# Substitutions in a nanobody against a Chryseobacterium DUF5071 protein

The starting design is a nanobody modelled with all three CDR loops resting on a DUF5071 domain-containing protein from an unclassified Chryseobacterium.

Target sequence: MNLNQLIPKDKSDLLPAYRLEDYKYEEIKSIIPQLMEWLQDMNWPVAGILAENLLRYQDDIEDEIMFVLNTNDEVWKYWVISIFGKSTKSKKIQERINQIATHPTPTEVIDEVNLVAIEVIKFAKWS

Starting nanobody: QVQLQESGGGLVQAGGSLRLSCTASGRAFRIYLMGWFRQAPGKDREFVAAINHDGSDTDNAGSVKGRFTISRDNAKNTVYLQMNSLKPEDTAVYYCAAGKRGDSLDEGGYDYWGQGTQVTVSS

The two are predicted to dock like this:
């Protein structure tokens, strides 16, 4: 099986995103980083489909989520917090989101990453 | 929270051009999908064009493809619609819209709306 066929080629290539539902995490774990890259641009419907499928794997992809949260790509961080933040069981992810909410960098403030973190914490069931 | 203000509308002869602007205030512009919609008298509001957060990709309704170009300047929190080769059928109120998540490109995917600017194309 060619896993590259499960990575959408452009914003109108929806079929690969839908097909992810048919795969277990172990079958596709090598392409998770490339699928996460699509979350840099949630403005297109293909990314929303991918986000729903990636959410099903959220317990398996803690490292990939933490990687994004520690980059300087503030829009990517915004979406990852928005998608995974409310339901994550990861203490590392929860702590990082809380740090962004309470002690944001200037660029996190400019791109409202701190605000989405605050919103996520408000509706989360962490405690 | 996001306030959108359109400008640049007016009266123009068929075959002419107009450039609409939409300026956002109140929140960071850089995460938003920006779109233009229009509503002619007696008709439903319809999609015209959309541009993603960094301007790297766009989408246009078939009826305006090749004639209208959407663009954005994130330093100025402004989205533009360049309208060329205008037809009387383009007469409408044009609305700017902003959405964070583009689950749909129709009206339902947009959270914030401007008040609109009138474009009138005379034959």
């Amino acid at each position: 099986m060619n896993l590259n066929q499960l990575i959408p080629k452009d914003k109108s290539d929806l079929l690969p995103a839908y097909r992810l539902e048919d795969y277990k995490y172990e079958e596709i774990k090598s392409i998770i980083p490339q699928l996460m890259e699509w979350l840099q641009d949630m403005n297109w419907p293909v990314a929303g489909i991918l986000a729903e499928n990636l959410l099903r794997y959220q317990d398996d992809i803690e490292d990939e989520i933490m990687f994004v949260l520690n980059t300087n790509d503030e829009v990517w961080k915004y979406w990852v917090i928005s998608i995974f933040g409310k339901s994550t069981k990861s203490k590392k992810i929860q702590e990082r989101i809380n740090q962004i909410a309470t002690h944001p960098t200037p660029t996190e403030v400019i791109d409202e990453v701190n605000l989405v973190a605050i919103e996520v914490i408000k509706f989360a069931k962490w405690s | 929270q996001v306030q959108l203000q359109e400008s640049g509308g007016g009266l123009v002869q068929a075959g002419g051009s107009l450039r609409l602007s939409c300026t956002a205030s109140g929140r960071a512009f850089r995460i938003y999908l920006m779109g233009w919609f229009r509503q002619a008298p007696g008709k439903d509001r319809e999609f015209v064009a959309a541009i993603n957060h960094d301007g790297s990709d766009t989408d246009n309704a078939g009826s305006v493809k090749g004639r209208f170009t959407i663009s954005r300047d994130n330093a100025k929190n402004t989205v533009y619609l360049q309208m060329n080769s205008l037809k009387p059928e383009d007469t409408a109120v044009y609305y700017c819209a902003a959405g964070k998540r583009g689950d749909s490109l129709d009206e339902g995917g947009y959270d914030y709306w401007g008040q609109g600017t009138q474009v009138t194309v005379s034959s």

Numbering runs sequentially along each chain and follows no antibody scheme. CDR1 lies against the target's acidic Asp111 and Glu112 and its Tyr78. CDR2 covers target Lys11, Asp41, Asn43 and Trp44, while CDR3 reaches target Met42 and Trp79. Every structure and outcome here is a computational prediction, with no assay behind it.

Each candidate is compared with the baseline, the best design so far, and its substitutions carry forward only if it becomes the new baseline.

## CDR1 and CDR3

Candidate 1. Binder Arg101 rests against target Met42 and Trp79. What does R101N do?

Result: It is expected to reduce affinity. No reliable pose emerges, so the new contacts are unknown, but asparagine may be too short to cover these large nonpolar side chains.

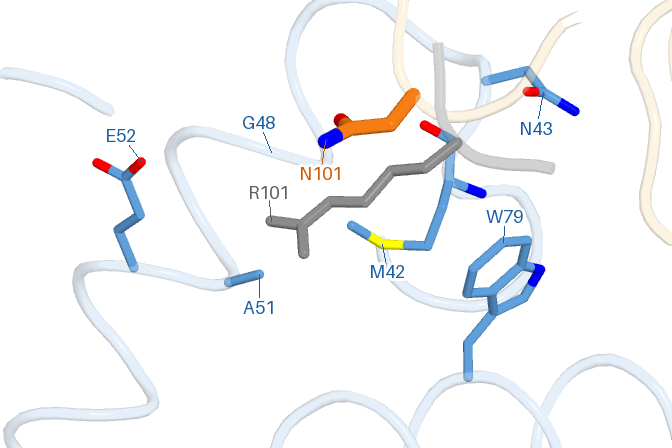
R101N near target Met42 and Trp79, with the old side chain gray, the new one orange and target residues blue. In every panel, a dashed line is a polar contact in that particular model; the text goes by what most predictions agree on, which may be fewer bonds.

Candidate 2. Binder Ala28 touches target Glu112 and makes a backbone hydrogen bond to it, while binder Leu33 lies against target Asn43 and Trp44. How does A28L with L33I fare?

Result: Lower affinity is expected, and the pose is uncertain. Extra bulk at 28 or altered branching at 33 could disturb a close fit.

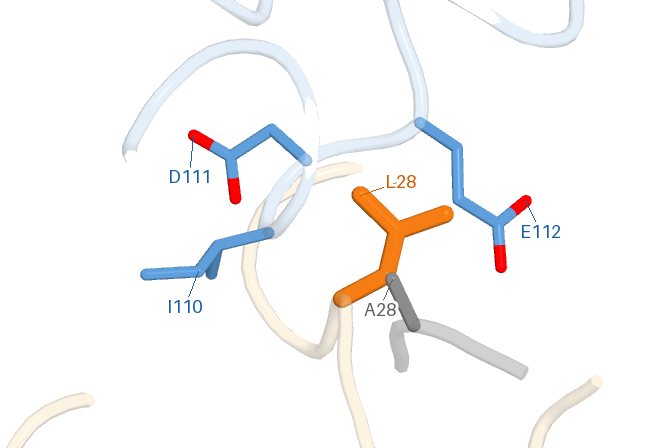
A28L beside target Ile110, Asp111 and Glu112.

Candidate 3. Binder Ala28 bonds to target Glu112, whereas binder Asp103 only grazes target Pro45 and Gly48. What follows from A28P with D103S?

Result: The pair is expected to reduce affinity, with no dependable pose. Proline lacks an amide hydrogen and might break the backbone bond, although D103S could also contribute.

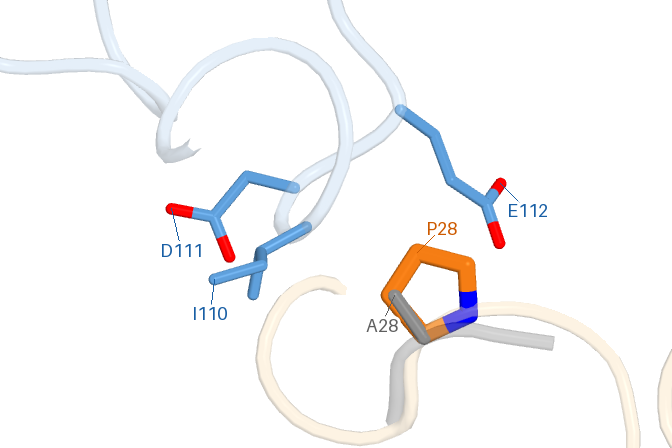
A28P laid onto the earlier design's pose, near target Ile110, Asp111 and Glu112.

Candidate 4. Binder Gly102 shares a backbone-to-backbone hydrogen bond with target Met42, next to the binder's loosely engaged Asp103. What about G102P with D103Y?

Result: Predicted affinity falls, and the binder's placement is unclear. Proline may deny the loop a shape that glycine allows, or tyrosine may crowd it.

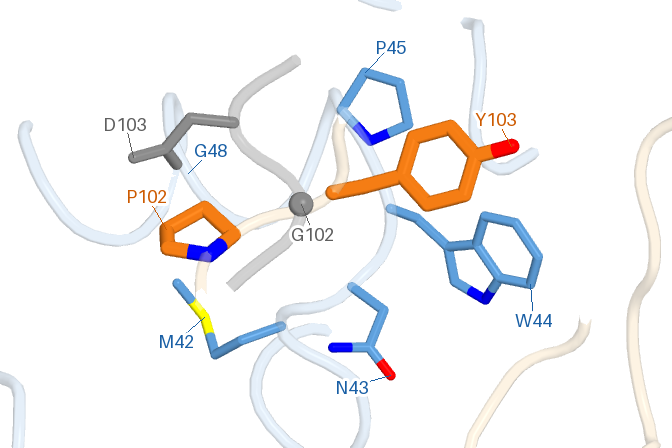
G102P and D103Y near target Met42, Pro45 and Gly48.

Candidate 5. Binder Ile31 leans on target Tyr78. What is the effect of I31D?

Result: This substitution is expected to reduce affinity. Its contacts cannot be trusted, but a charge probably suits the aromatic ring poorly, especially with target Asp111 and Glu112 nearby.

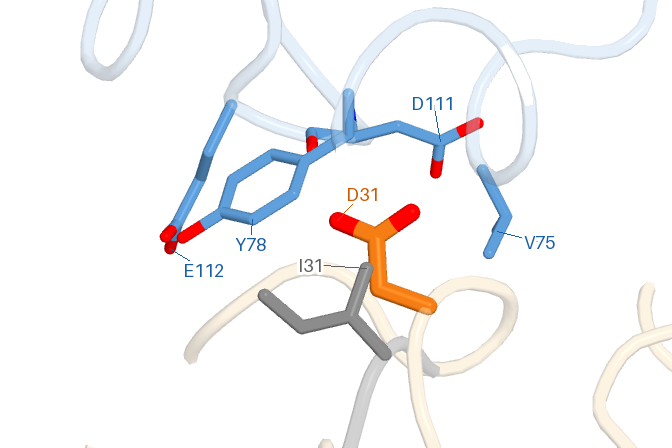
I31D among target Val75, Tyr78, Asp111 and Glu112.

Candidate 6. Binder Ala28 and Gly102 make backbone bonds to target Glu112 and Met42, respectively. How does A28T with G102A compare?

Result: A reduction in affinity is expected, without a settled pose. Both side chains grow, perhaps hindering the backbone's close approach.

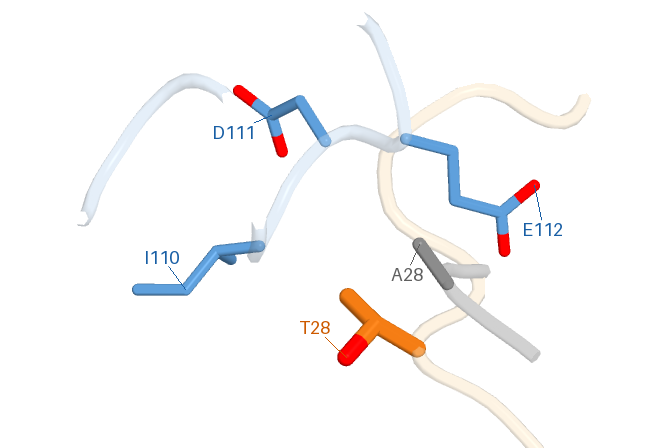
A28T next to target Ile110, Asp111 and Glu112.

## CDR2 and its neighbouring loops

Candidate 7. Binder Asn52 hydrogen-bonds to target Asp41 and also touches target Asn43 and Trp44, while binder Ala28 meets target Glu112. What do A28N and N52K do together?

Result: They are expected to reduce affinity, and the geometry is unresolved. Lysine may fit badly despite the nearby acid, or the loss may come from position 28.

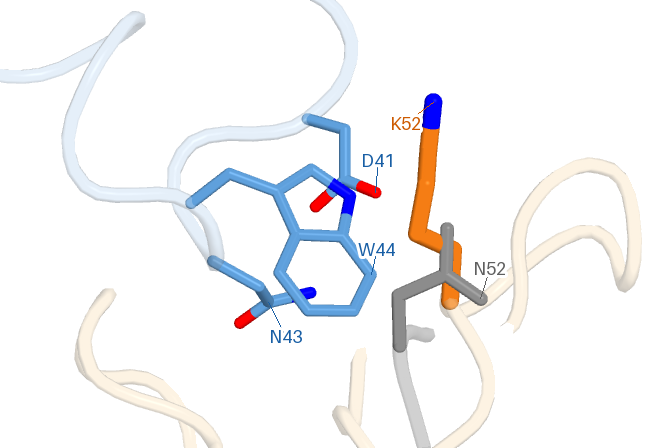
N52K beside target Asp41, Asn43 and Trp44.

Candidate 8. Binder Ile31 contacts target Tyr78, and binder Gly99 just brushes target Asn43. What happens with I31A and G99D?

Result: Affinity is expected to drop. No clear pose is available, but alanine offers less nonpolar surface, and aspartate could strain CDR3.

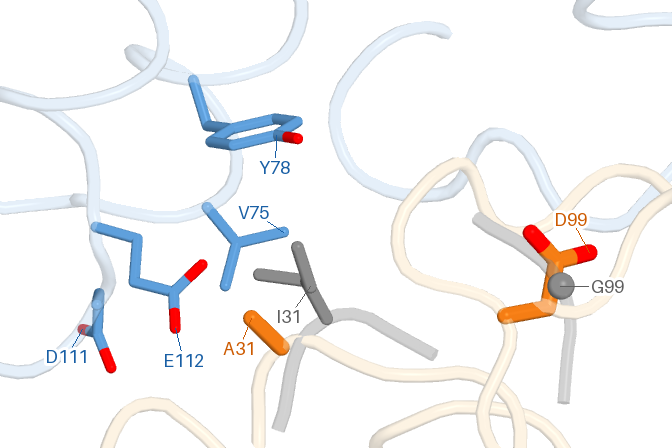
I31A and G99D, shown with target Val75, Tyr78, Asp111 and Glu112.

Candidate 9. Binder Asn52 bonds to target Asp41, and binder Gly102 to target Met42. How does N52E with G102N fare?

Result: The combination is expected to reduce affinity and leaves the pose in doubt. Glutamate might repel target Asp41, while asparagine might crowd the loop.

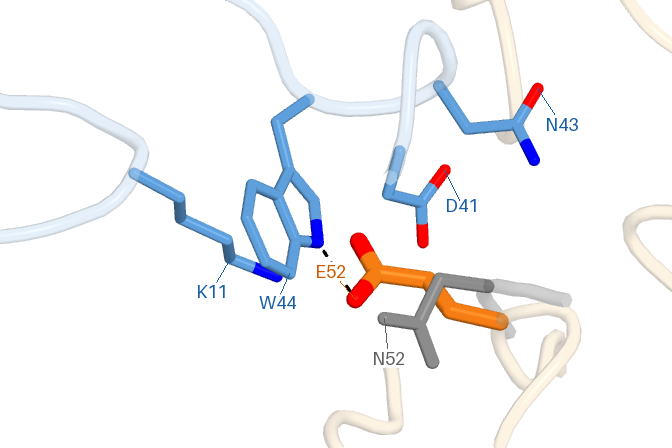
N52E near target Lys11, Asp41, Asn43 and Trp44.

Candidate 10. Binder Ala28 sits on target Glu112, and binder Ile31 on target Tyr78. What comes of A28K with I31A?

Result: Reduced affinity is expected, with no trustworthy contacts to inspect. Any attraction between lysine and the target's acids seems insufficient to offset its bulk or the lost surface at 31.

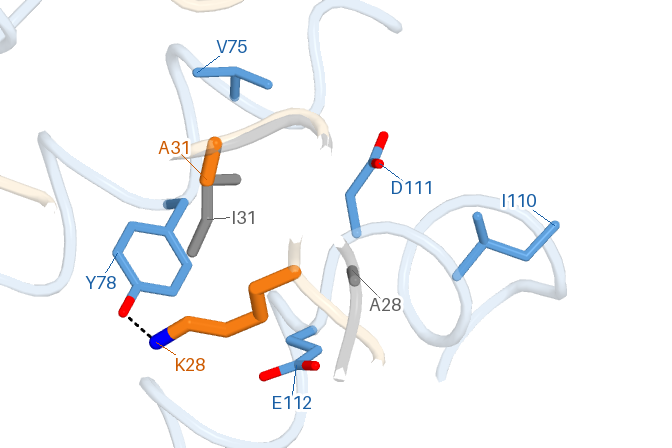
A28K and I31A near target Tyr78, Asp111 and Glu112.

Candidate 11. Binder Asn52 lies among target Asp41, Asn43 and Trp44, hydrogen-bonding to the first. What does N52Y do?

Result: It is expected to enhance affinity greatly and becomes the baseline. Tyr52 gives up the hydrogen bond but touches the same residues and reaches target Lys11. Binder Arg30 and Ile31 gain contact with target Val75, and binder His53 with target Gln40. Binder Ala28 and His53 lose their backbone bonds to target Glu112 and Asn43, and binder Leu33 leaves target Trp44. Broader packing plausibly outweighs these losses.

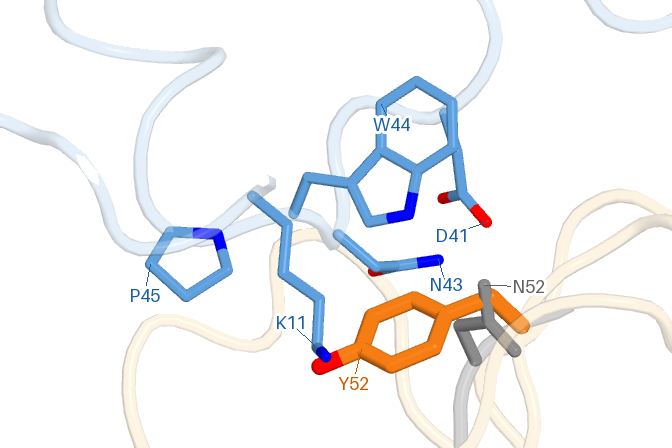
N52Y among target Lys11, Asp41, Asn43 and Trp44.

Candidate 12. Binder Tyr52 covers target Lys11, Asp41, Asn43 and Trp44, and binder Arg101 now makes a backbone bond to target Asn43. What about Y52N with R101L?

Result: A large reduction in affinity is expected, with no reliable pose. Undoing the previous gain probably explains much of it, so leucine's own effect is unknown.

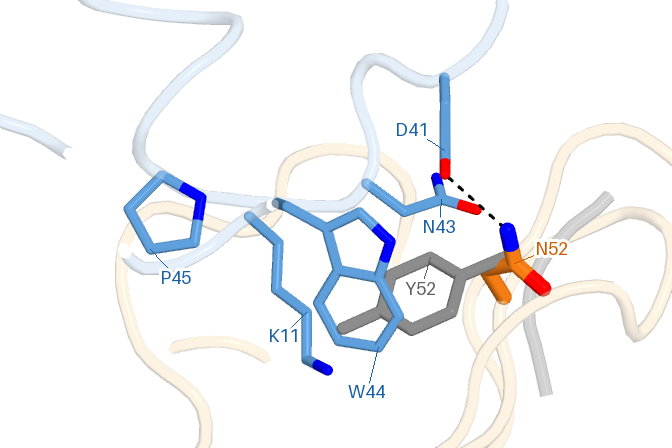
Y52N beside target Lys11, Asp41, Asn43 and Trp44.

Candidate 13. Binder Tyr52 holds that same patch, and binder Gly102 has a backbone bond to target Asn43. How does Y52R with G102D compare?

Result: The pair is expected to reduce affinity sharply, and the placement is uncertain. Flexible arginine may not reproduce the ring's packing, and aspartate may fit poorly where glycine sits.

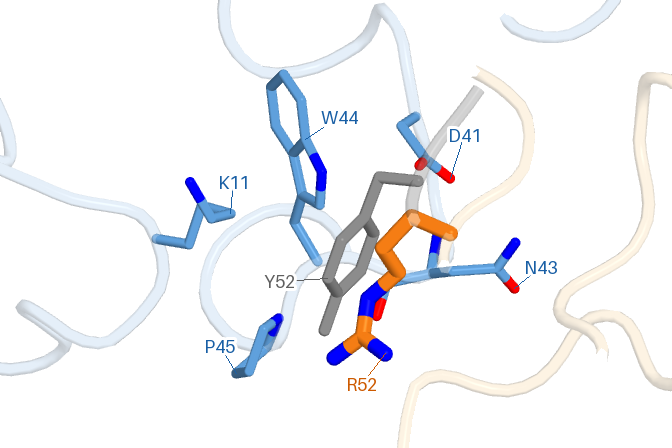
Y52R near target Lys11, Asp41, Asn43 and Trp44.

## Around target Val75, Tyr78 and Trp79

Candidate 14. Binder Ile31 now touches target Val75, Tyr78 and Trp79, with a backbone bond to target Asn43. Binder Ser104 has no consistent contact. What do I31L and S104Y do?

Result: Together they are expected to enhance affinity, and both join Tyr52 in the baseline. Leu31 keeps the same contacts, Tyr104 finds no steady partner, and binder His53 loses touch with target Gln40. The contacts do not explain the gain, and neither substitution can be credited alone.

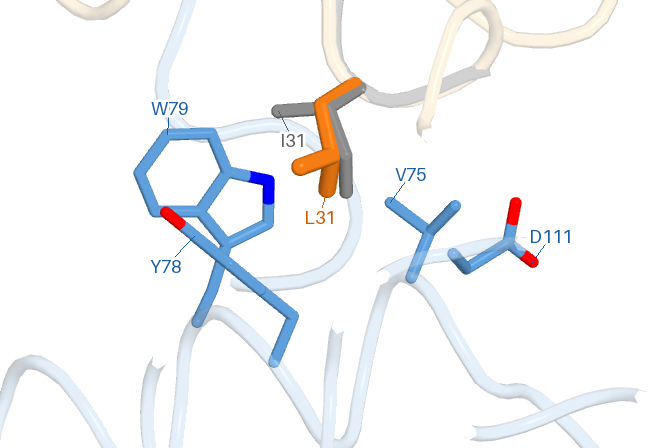
I31L against target Val75, Tyr78 and Trp79.

Candidate 15. Binder Leu31 occupies that nonpolar patch, while binder Arg101 lies on target Met42 and Trp79 with a backbone bond to target Asn43. What follows from L31I with R101Y?

Result: Affinity is expected to stay about the same, so the baseline stands. Both positions keep their contacts, and Tyr101 adds a hydrogen bond to target Ser82. Binder His53 regains target Gln40, and binder Thr58 makes a backbone bond to target Lys11. Tyrosine seems able to replace arginine's packing, although opposing effects of the two substitutions could cancel.

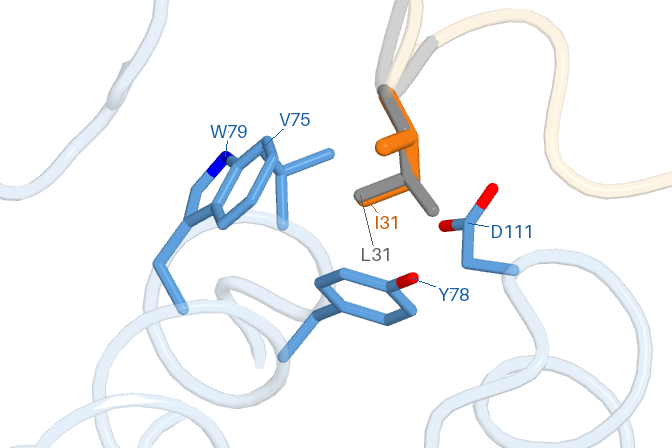
L31I against target Val75, Tyr78 and Trp79.

## Around target Lys11 and Asp41

Candidate 16. Binder Tyr52 contacts target Lys11, Asp41, Asn43 and Trp44, while binder Thr58 only skims that lysine. How does Y52N with T58D fare?

Result: Enhanced affinity is expected, making this the baseline. Asn52 hydrogen-bonds to target Asp41 and touches target Trp44, and Asp58 makes a backbone bond to target Lys11. Binder Leu33 and Asp57 gain contact with target Trp44. Binder His53 leaves that tryptophan and trades a backbone bond to target Asp41 for a bond to the backbone of target Gln40, while binder Leu31 loses target Trp79.

Added negative charge near target Lys11 may favor this arrangement. T58D is never tried alone, however, and the contrast with candidates 11 and 12 suggests that the preference at 52 depends on the surrounding sequence.

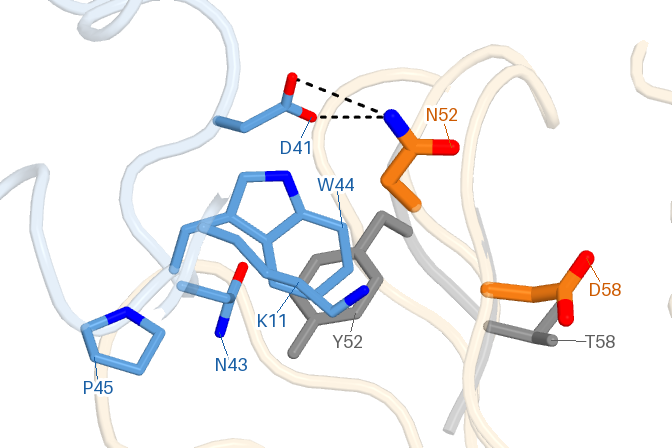
Y52N and T58D near target Lys11, Asp41 and Trp44.

## The whole interface

Candidate 16 is the best design overall. It differs from the start by I31L, T58D and S104Y, which together are expected to enhance affinity greatly. In its confidently modelled interface, binder Tyr104 lies against target Lys11, Trp44 and Pro45.

Final nanobody: QVQLQESGGGLVQAGGSLRLSCTASGRAFRLYLMGWFRQAPGKDREFVAAINHDGSDDDNAGSVKGRFTISRDNAKNTVYLQMNSLKPEDTAVYYCAAGKRGDYLDEGGYDYWGQGTQVTVSS

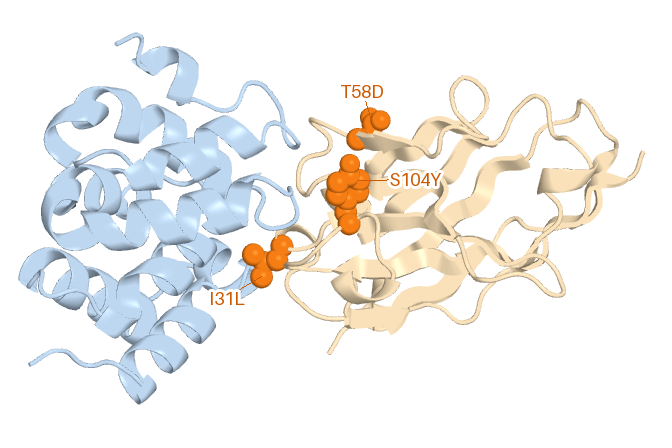
The final complex, with the target pale blue, the binder pale orange and the side chains from I31L, T58D and S104Y as orange spheres.

In CDR1, the predictions favor arginines at 27 and 30 facing target Glu112 and Asp111, with a small alanine at 28. They favor leucine or isoleucine at 31 against target Val75 and Tyr78, and Leu33 remains on target Asn43 and Trp44.

In CDR2, the favored arrangement has Asn52 and His53 bonding to target Asp41, and aspartates at 57 and 58 near target Lys11. Tyrosine is strongly preferred at 52 in the starting sequence. In CDR3, it has Lys100 bonding to target Tyr78, a long or aromatic residue at 101 over target Met42 and Trp79, glycine at 102 and tyrosine at 104.

The predictions disfavor aspartate at binder position 31 and asparagine at 101. They also lean against alanine at 31, charged residues at 52 and anything larger at 28 or 102, although these warnings rest only on paired substitutions.